# Reviewing a nanobody interface with a bacterial DUF4326 protein

A tryptophan on a helix marks this site on the target, a bacterial DUF4326 domain-containing protein. Charged and aromatic side chains surround it, and a loop bearing prolines, lysines and a tyrosine extends the surface. All structures here are model-generated, and the effects on binding are predicted from them, not measured.

Target sequence: MPGYPVRIQRKRTKGWKMPPNTIYVGRPSKWGNPYKTGDKACDARCYRKELEWYLDKNSVISKKHEQILAGLKKLKGKNLACWCPLDSPCHADILLEIANRG

Starting nanobody: QVQLVESGGGLVQAGDSLRVSCAGSGFTGSVRFMGWFRQAPGKEREFVASIHRRGDTDYADSVRGRFTISRDNAESMMYLQMNSLKPEDTAVYYCAALVDDDDDDDSLYGSTYWGQGTQVTVSS

Backbone model:
Amino acid sequence: MPGYPVRIQRKRTKGWKMPPNTIYVGRPSKWGNPYKTGDKACDARCYRKELEWYLDKNSVISKKHEQILAGLKKLKGKNLACWCPLDSPCHADILLEIANRG
Amino acid sequence: QVQLVESGGGLVQAGDSLRVSCAGSGFTGSVRFMGWFRQAPGKEREFVASIHRRGDTDYADSVRGRFTISRDNAESMMYLQMNSLKPEDTAVYYCAALVDDDDDDDSLYGSTYWGQGTQVTVSS
């Protein structure tokens, strides 16, 4: 979808298919959220802190910093899909925000 | 094999202090995050406090100002100092760690490990 991209809830129902211009960012993809605390807000907040940490060039000049920047570039302008309900906190919202920040 | 072992739990009175510890071993990569979570009977597990490898800390609102998380990287230890304890702090306290995956250069995330918990009971 042109314009601002959105979060998509992936579903298991028959006939459901991934919309065009959409990347799955849940587990086991490399964008999956490793935080599984049972508290979705905490899981998302922890994911944000970790992602922001890798984006801080002054913290570590590392291969992972550059890989994350390159990966975010590929997410820019794409809808991002995960299993989380749309009314729940989700790491995909964080990726959506950061990848499209500018 | 990664292992996290909590200790220091016990029975205390309201207003008391208690320090719980988490000993980590067997890490195969850098520890990016360590945190404390707790679960009271009949309730969902909730976030208590965390510390990231750069030293940034975070706290649940219910414990902010009373609890302090700290880490000793040389000993692979994490601590939670719990002051001004209340009966509502009664729970099993779990240590968690997020460890880098060292086998995949293009992976964003690591693996999360959990301890078995230590009981903290605060009587009035």

Numbering is sequential along each chain and follows no antibody scheme. Initially, the binder's CDR2 lies against the target helix around Trp53, CDR1 reaches target Tyr35 and Glu50, and CDR3 follows the target loop from Pro28 to Tyr35. Every replacement is in the binder, and each mutant is compared with the parent sequence, the best design so far.

## D58N and D100N

Binder Asp58 forms a salt bridge with target Arg45 and rests against Lys49, while binder Asp100 hydrogen-bonds to target Tyr54. Replacing both with asparagine weakens predicted binding, and the parent sequence stays. The mutant cannot be placed reliably on the target. Losing negative charge beside basic residues may matter, but the two effects cannot be separated.

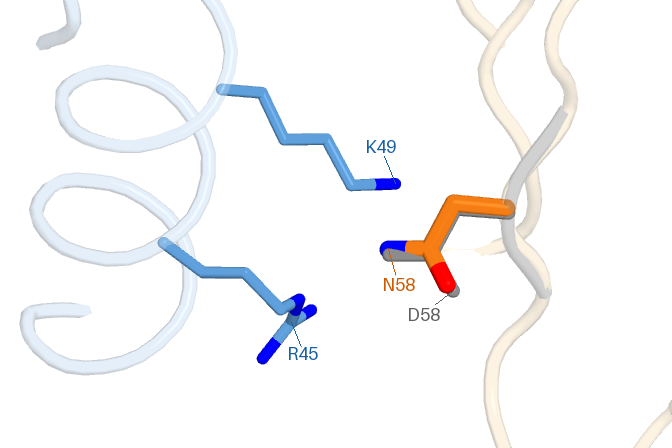
D58N laid onto the parent's pose, with the old side chain gray, the new one orange, and target Arg45 and Lys49 blue. Only one of the repeated predictions is pictured each time, with dashes for its possible hydrogen bonds; a bond that most other predictions lack is treated as absent in the text.

## R54Y and Y109G

Binder Arg54 contacts target Trp53, Asp56 and Ser59. Binder Tyr109 hydrogen-bonds to the target's Pro28 backbone and lies against Gly32 and Pro34. The computed verdict on the pair is inconsequential, and neither is kept. The new tyrosine retains only target Trp53, and the glycine grazes Lys30 and Pro34. The lost interactions may be dispensable, or the replacements may offset each other.

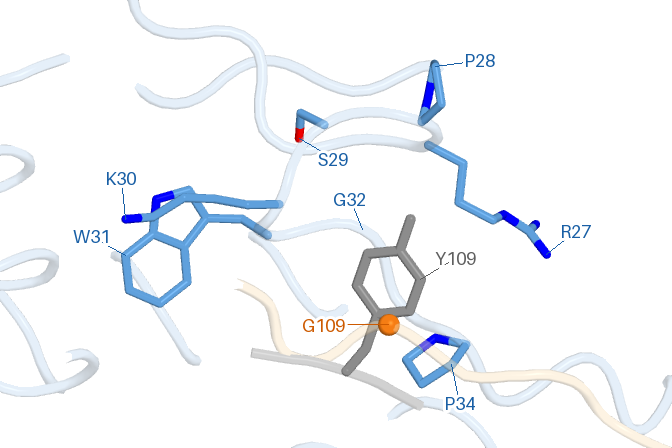
Y109G beside the target loop from Arg27 to Pro34.

## H52F

Binder His52 leans on target Lys49. For H52F, the model expects binding to rise, and the mutant becomes the parent sequence. Phenylalanine reaches target Cys46 and Glu50 as well as Lys49. Its larger, nonpolar ring probably covers the cysteine and the carbon stems of the charged residues more fully.

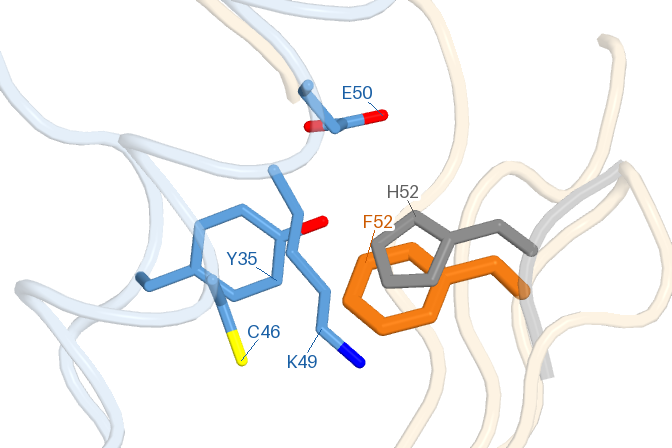
H52F with target Tyr35, Cys46, Lys49 and Glu50.

## F33W and Y109E

Binder Phe33 sits against target Tyr35 and Cys46, and binder Tyr109 now meets target Arg27 and Gly32. If both replacements are introduced, binding is predicted to improve, so both carry forward. Tryptophan adds target Thr37, while glutamate only brushes Lys30 and Pro34. A broader ring or an acid near a basic loop could help, but neither can be credited alone.

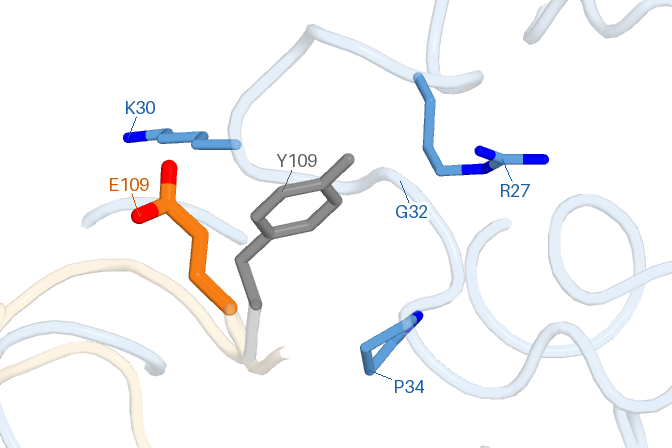
Y109E with target Arg27, Lys30, Gly32 and Pro34.

## T112F

In CDR3, Thr112 hydrogen-bonds to the backbone of target Pro34. T112F strengthens modelled binding and joins the parent sequence. The ring gives up that bond and lies along target Tyr35, Lys36 and Thr37, suggesting that broad packing is worth more here than the polar contact.

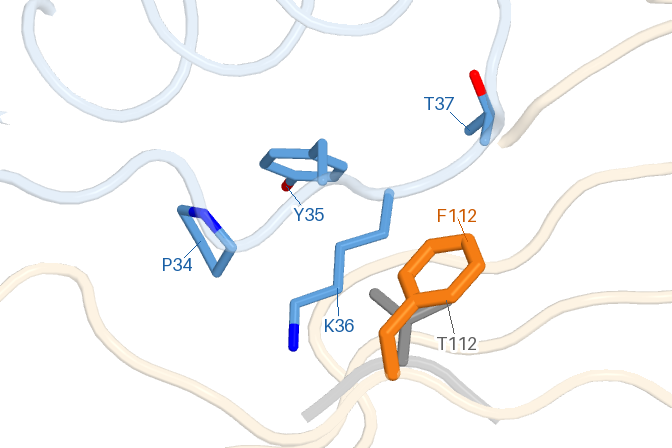
T112F with target Pro34, Tyr35, Lys36 and Thr37.

## F52L

Binder Phe52 now spans target Cys46, Lys49, Glu50 and Trp53. F52L is judged detrimental in the prediction and is dropped. Leucine holds no consistent contact with the target. Hydrophobicity alone seems insufficient without the reach and flat face of phenylalanine.

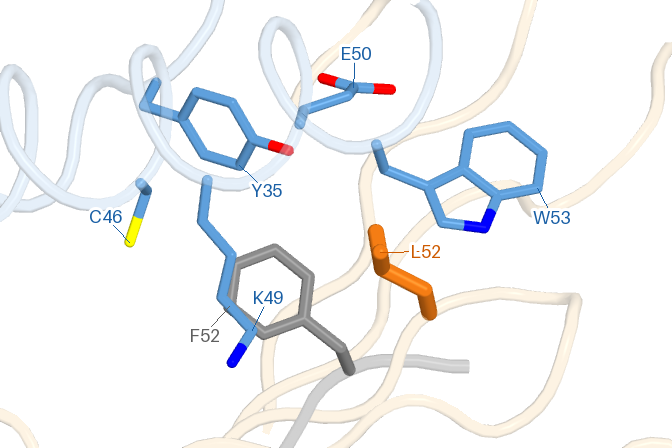
F52L with target Tyr35, Cys46, Lys49, Glu50 and Trp53.

## L98I

Leu98, in CDR3, nestles against target Pro34 and Tyr35. For L98I, the model expects binding to fall sharply, so leucine stays. Isoleucine touches the same residues, but binder Trp33 loses target Thr37, and binder Phe52 and Asp56 lose target Trp53, while other contacts form. Branching nearer the backbone may alter how the nanobody seats.

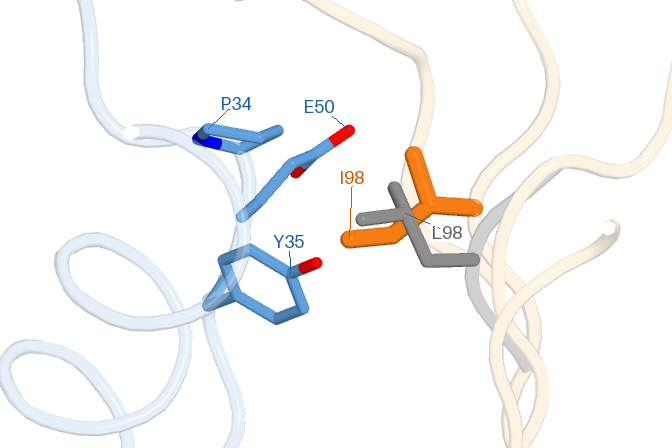
L98I with target Pro34, Tyr35 and Glu50.

## D100E

Asp100, in CDR3, has no persistent target partner in this parent sequence. With D100E, predicted binding stays about the same, and aspartate is retained. The longer glutamate forms a salt bridge with target Lys64, whose benefit may be spent on shedding water and ordering flexible side chains.

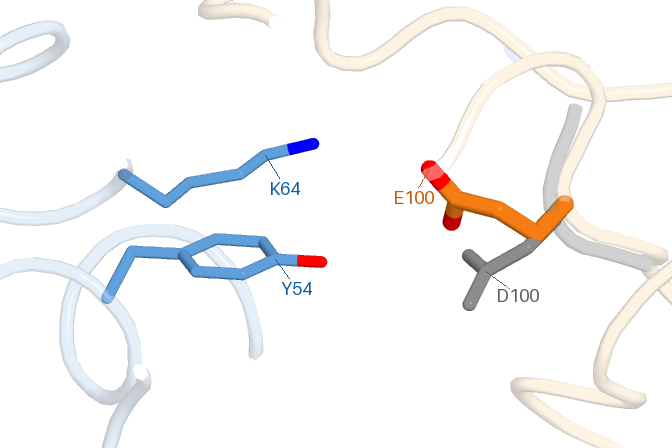
D100E with target Tyr54 and Lys64.

## S107G and E109F

Binder Ser107 rests on target Lys30, hydrogen-bonds to its backbone, and uses its own backbone to bond with target Lys64. Binder Glu109 skims the loop around target Lys30. Together, the replacements weaken predicted binding and are discarded. Glycine keeps only the Lys64 bond, and phenylalanine meets target Pro28. Losing the serine's hold is a plausible cause, though it is not isolated.

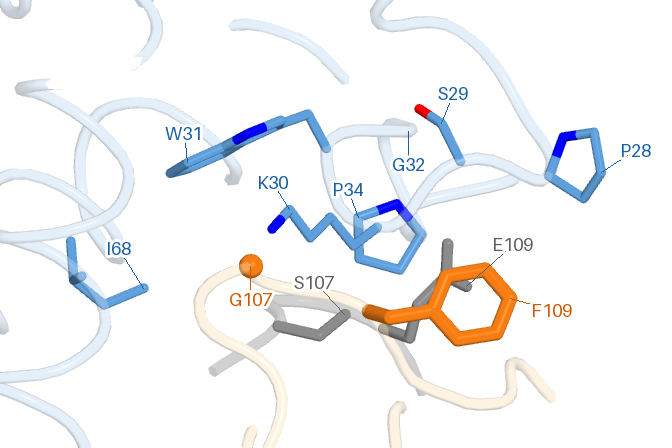
S107G and E109F with target Pro28 through Gly32, Pro34 and Ile68.

## R54S

Binder Arg54 lies on target Trp53 and hydrogen-bonds to Ser59. The computed verdict on R54S is beneficial, and it enters the parent sequence. Serine still touches target Trp53, while neighbouring binder Arg53 gains contact with that ring and a hydrogen bond to target Tyr54. Some other packing is lost, but the smaller residue may give its neighbour room to settle.

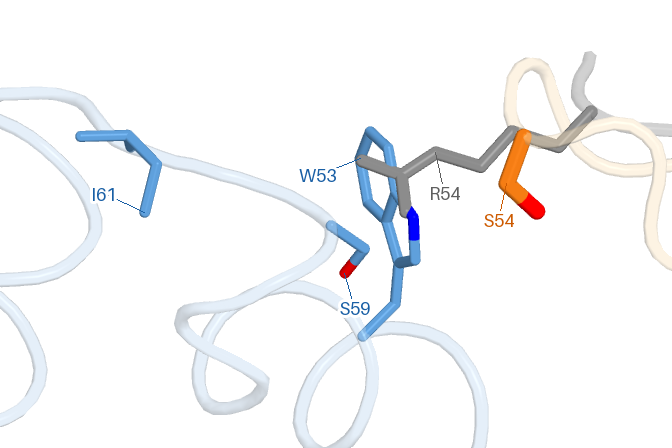
R54S with target Trp53, Ser59 and Ile61.

## D106E

Asp106, in CDR3, forms a salt bridge with target Lys30 and touches Gln67. For D106E, the model expects binding to hold, and the parent sequence stands. Glutamate preserves both interactions and adds packing against Lys30, so either acid appears adequate.

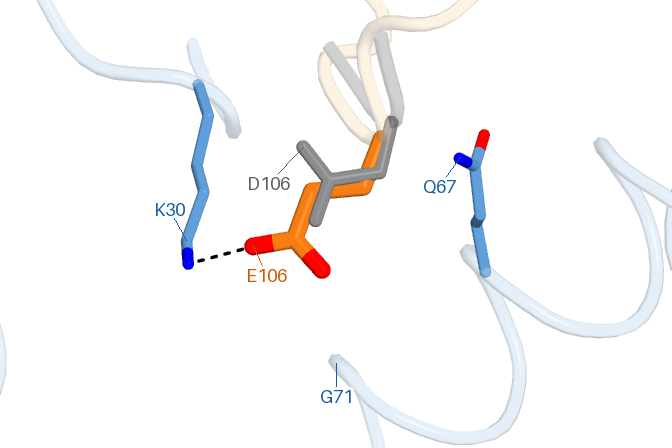
D106E with target Lys30, Gln67 and Gly71.

## R53N

Binder Arg53 lies against target Trp53 and hydrogen-bonds to target Tyr54. If R53N is introduced, binding is expected to weaken, so arginine remains. Asparagine maintains neither contact, probably because it is too short. Farther away, binder Glu109 loses its hold on target Ser29.

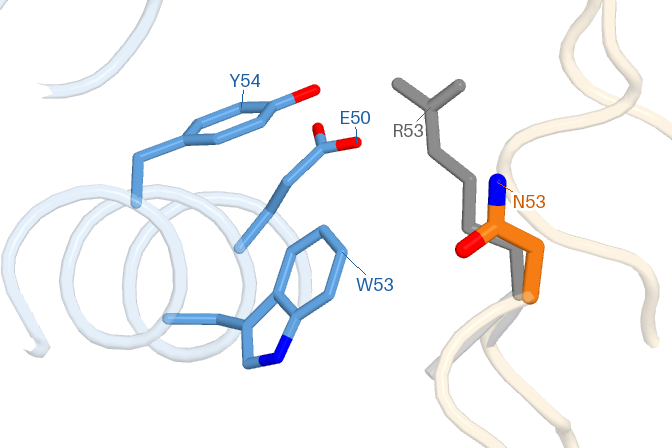
R53N with target Glu50, Trp53 and Tyr54.

## T57E

Thr57, in CDR2, makes only glancing contact with target Lys49. T57E leaves predicted binding essentially unchanged and is not adopted. Glutamate is just as peripheral and forms no salt bridge, suggesting that an opposite charge adds little merely by being nearby.

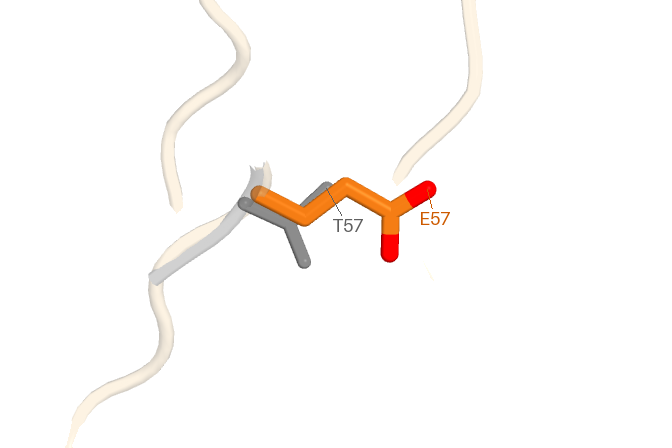
T57E, with no target residue close enough to be drawn.

## S54I

Binder Ser54 touches target Trp53. S54I comes out as detrimental in the model, and serine is kept. Isoleucine also touches the tryptophan, but binder Arg53 loses both its packing there and its bond to target Tyr54. The branched bulk plausibly crowds that arginine.

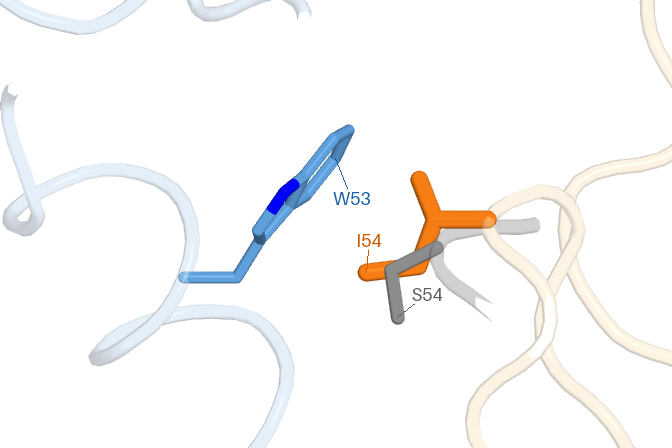
S54I with target Trp53.

## R32Y

Arg32, in CDR1, forms a salt bridge with target Glu50. For R32Y, the model expects binding to fall steeply, and the mutant is set aside. Tyrosine lies against target Glu50 and Tyr54 and hydrogen-bonds to Tyr54 and Lys64. These additions apparently cannot replace the charge pair. Binder Phe52 also loses target Glu50, and binder Asp58 its salt bridge to target Lys49.

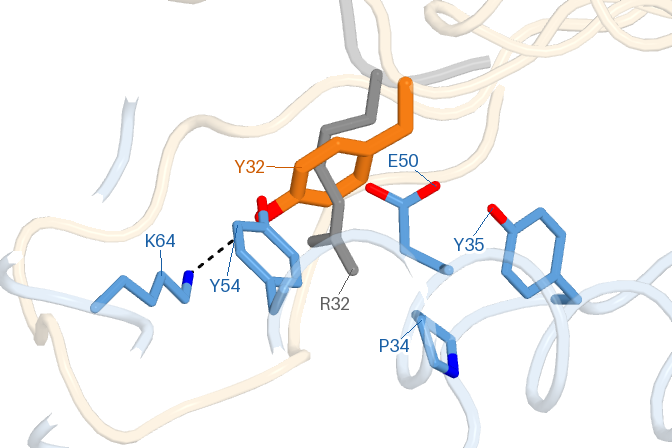
R32Y with target Pro34, Tyr35, Glu50, Tyr54 and Lys64.

## L98Y

Binder Leu98 still sits against target Pro34 and Tyr35. With L98Y, binding is predicted to weaken greatly, so leucine is retained. Tyrosine keeps both partners, but the salt bridges from binder Asp58 and Asp106 to target Lys49 and Lys30 disappear, and Asp106 turns to target Lys63. The ring may be too large to fit without shifting the interface.

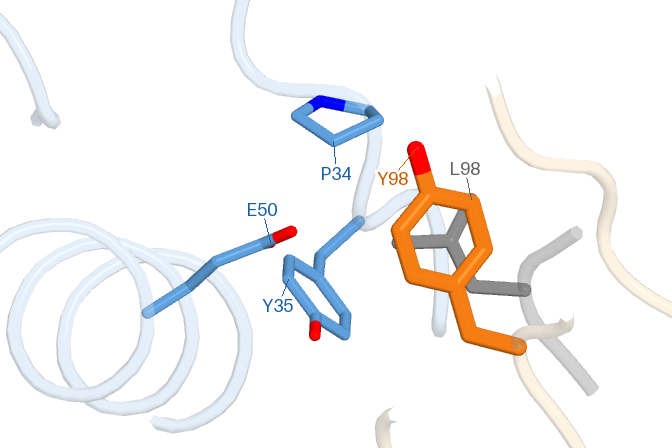
L98Y with target Pro34, Tyr35 and Glu50.

## G110S

Gly110, in CDR3, just brushes target Pro34. G110S weakens modelled binding and is not carried forward. Serine engages no further, while binder Asp106 loses its target Lys30 bridge and Gln67 contact, and binder Ser107 stops resting on Lys30. Glycine may permit a loop shape that positions these neighbours.

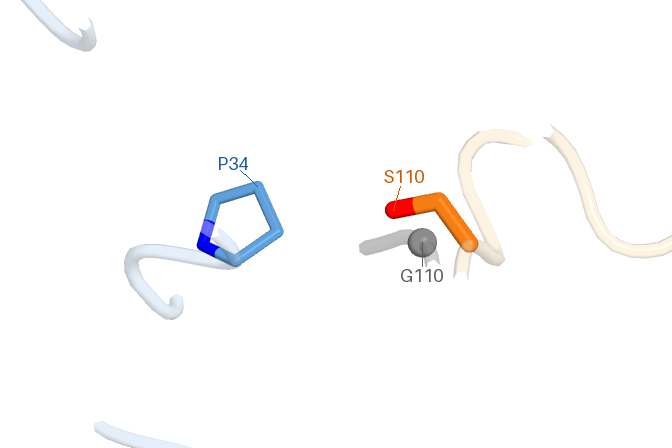
G110S with target Pro34.

## F112Y

Binder Phe112 covers target Tyr35, Lys36 and Thr37. The predicted verdict on F112Y is strongly detrimental, and phenylalanine stays. Tyrosine retains only Lys36, and some framework and CDR2 contacts also vanish. The added hydroxyl probably lacks room or a bonding partner, displacing the ring.

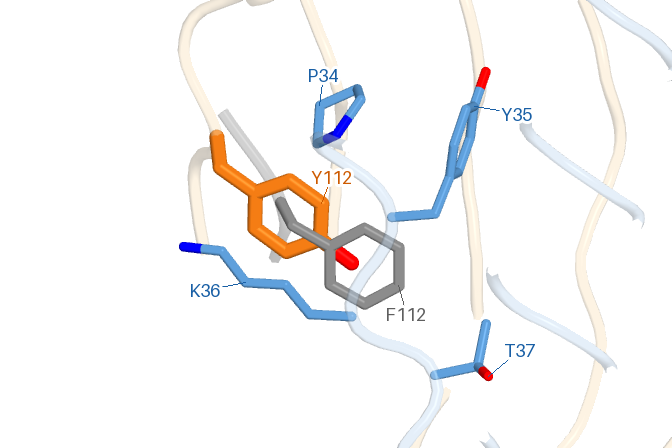
F112Y with target Pro34, Tyr35, Lys36 and Thr37.

## F33W, H52F, R54S, Y109E and T112F together

The best design carries these five replacements. It is predicted to bind far better than the starting nanobody, with a confidently modelled interface.

Final sequence: QVQLVESGGGLVQAGDSLRVSCAGSGFTGSVRWMGWFRQAPGKEREFVASIFRSGDTDYADSVRGRFTISRDNAESMMYLQMNSLKPEDTAVYYCAALVDDDDDDDSLEGSFYWGQGTQVTVSS

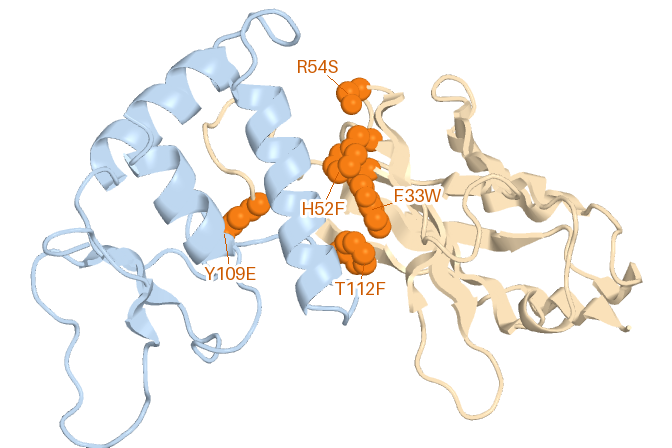
The final complex, with the target pale blue, the binder pale orange and the side chains that differ from the start as orange spheres.

## What this target wants from a binder

Along the target helix, the predictions favor binder Phe52 over target Cys46, Lys49 and Glu50, with binder Arg32 paired to Glu50. At target Trp53, they favor the long binder Arg53 beside a small Ser54. Binder Asp58 bridges target Arg45 and Lys49, and binder Trp33 spans target Tyr35 and Cys46, though neither position is tested alone.

Along the target loop, the predictions favor closely fitting hydrophobic side chains, binder Leu98 and Phe112, together with Gly110 and either acid at 106. Binder Ser107 and Glu109 contact this loop too, but their separate contributions are unresolved. Binder Leu108 and framework Phe37, Phe47 and Trp114 supply further packing and remain untested.

The replacements most to avoid are L98I, L98Y, R32Y and F112Y, all with large predicted losses. Leucine at binder position 52, asparagine at 53, isoleucine at 54 and serine at 110 are also disfavored, and glutamate at 57 or 100 offers no computed gain. Overall, the predictions favor side chains that fit their own patch while leaving neighbouring contacts and the Glu50 charge pair in place.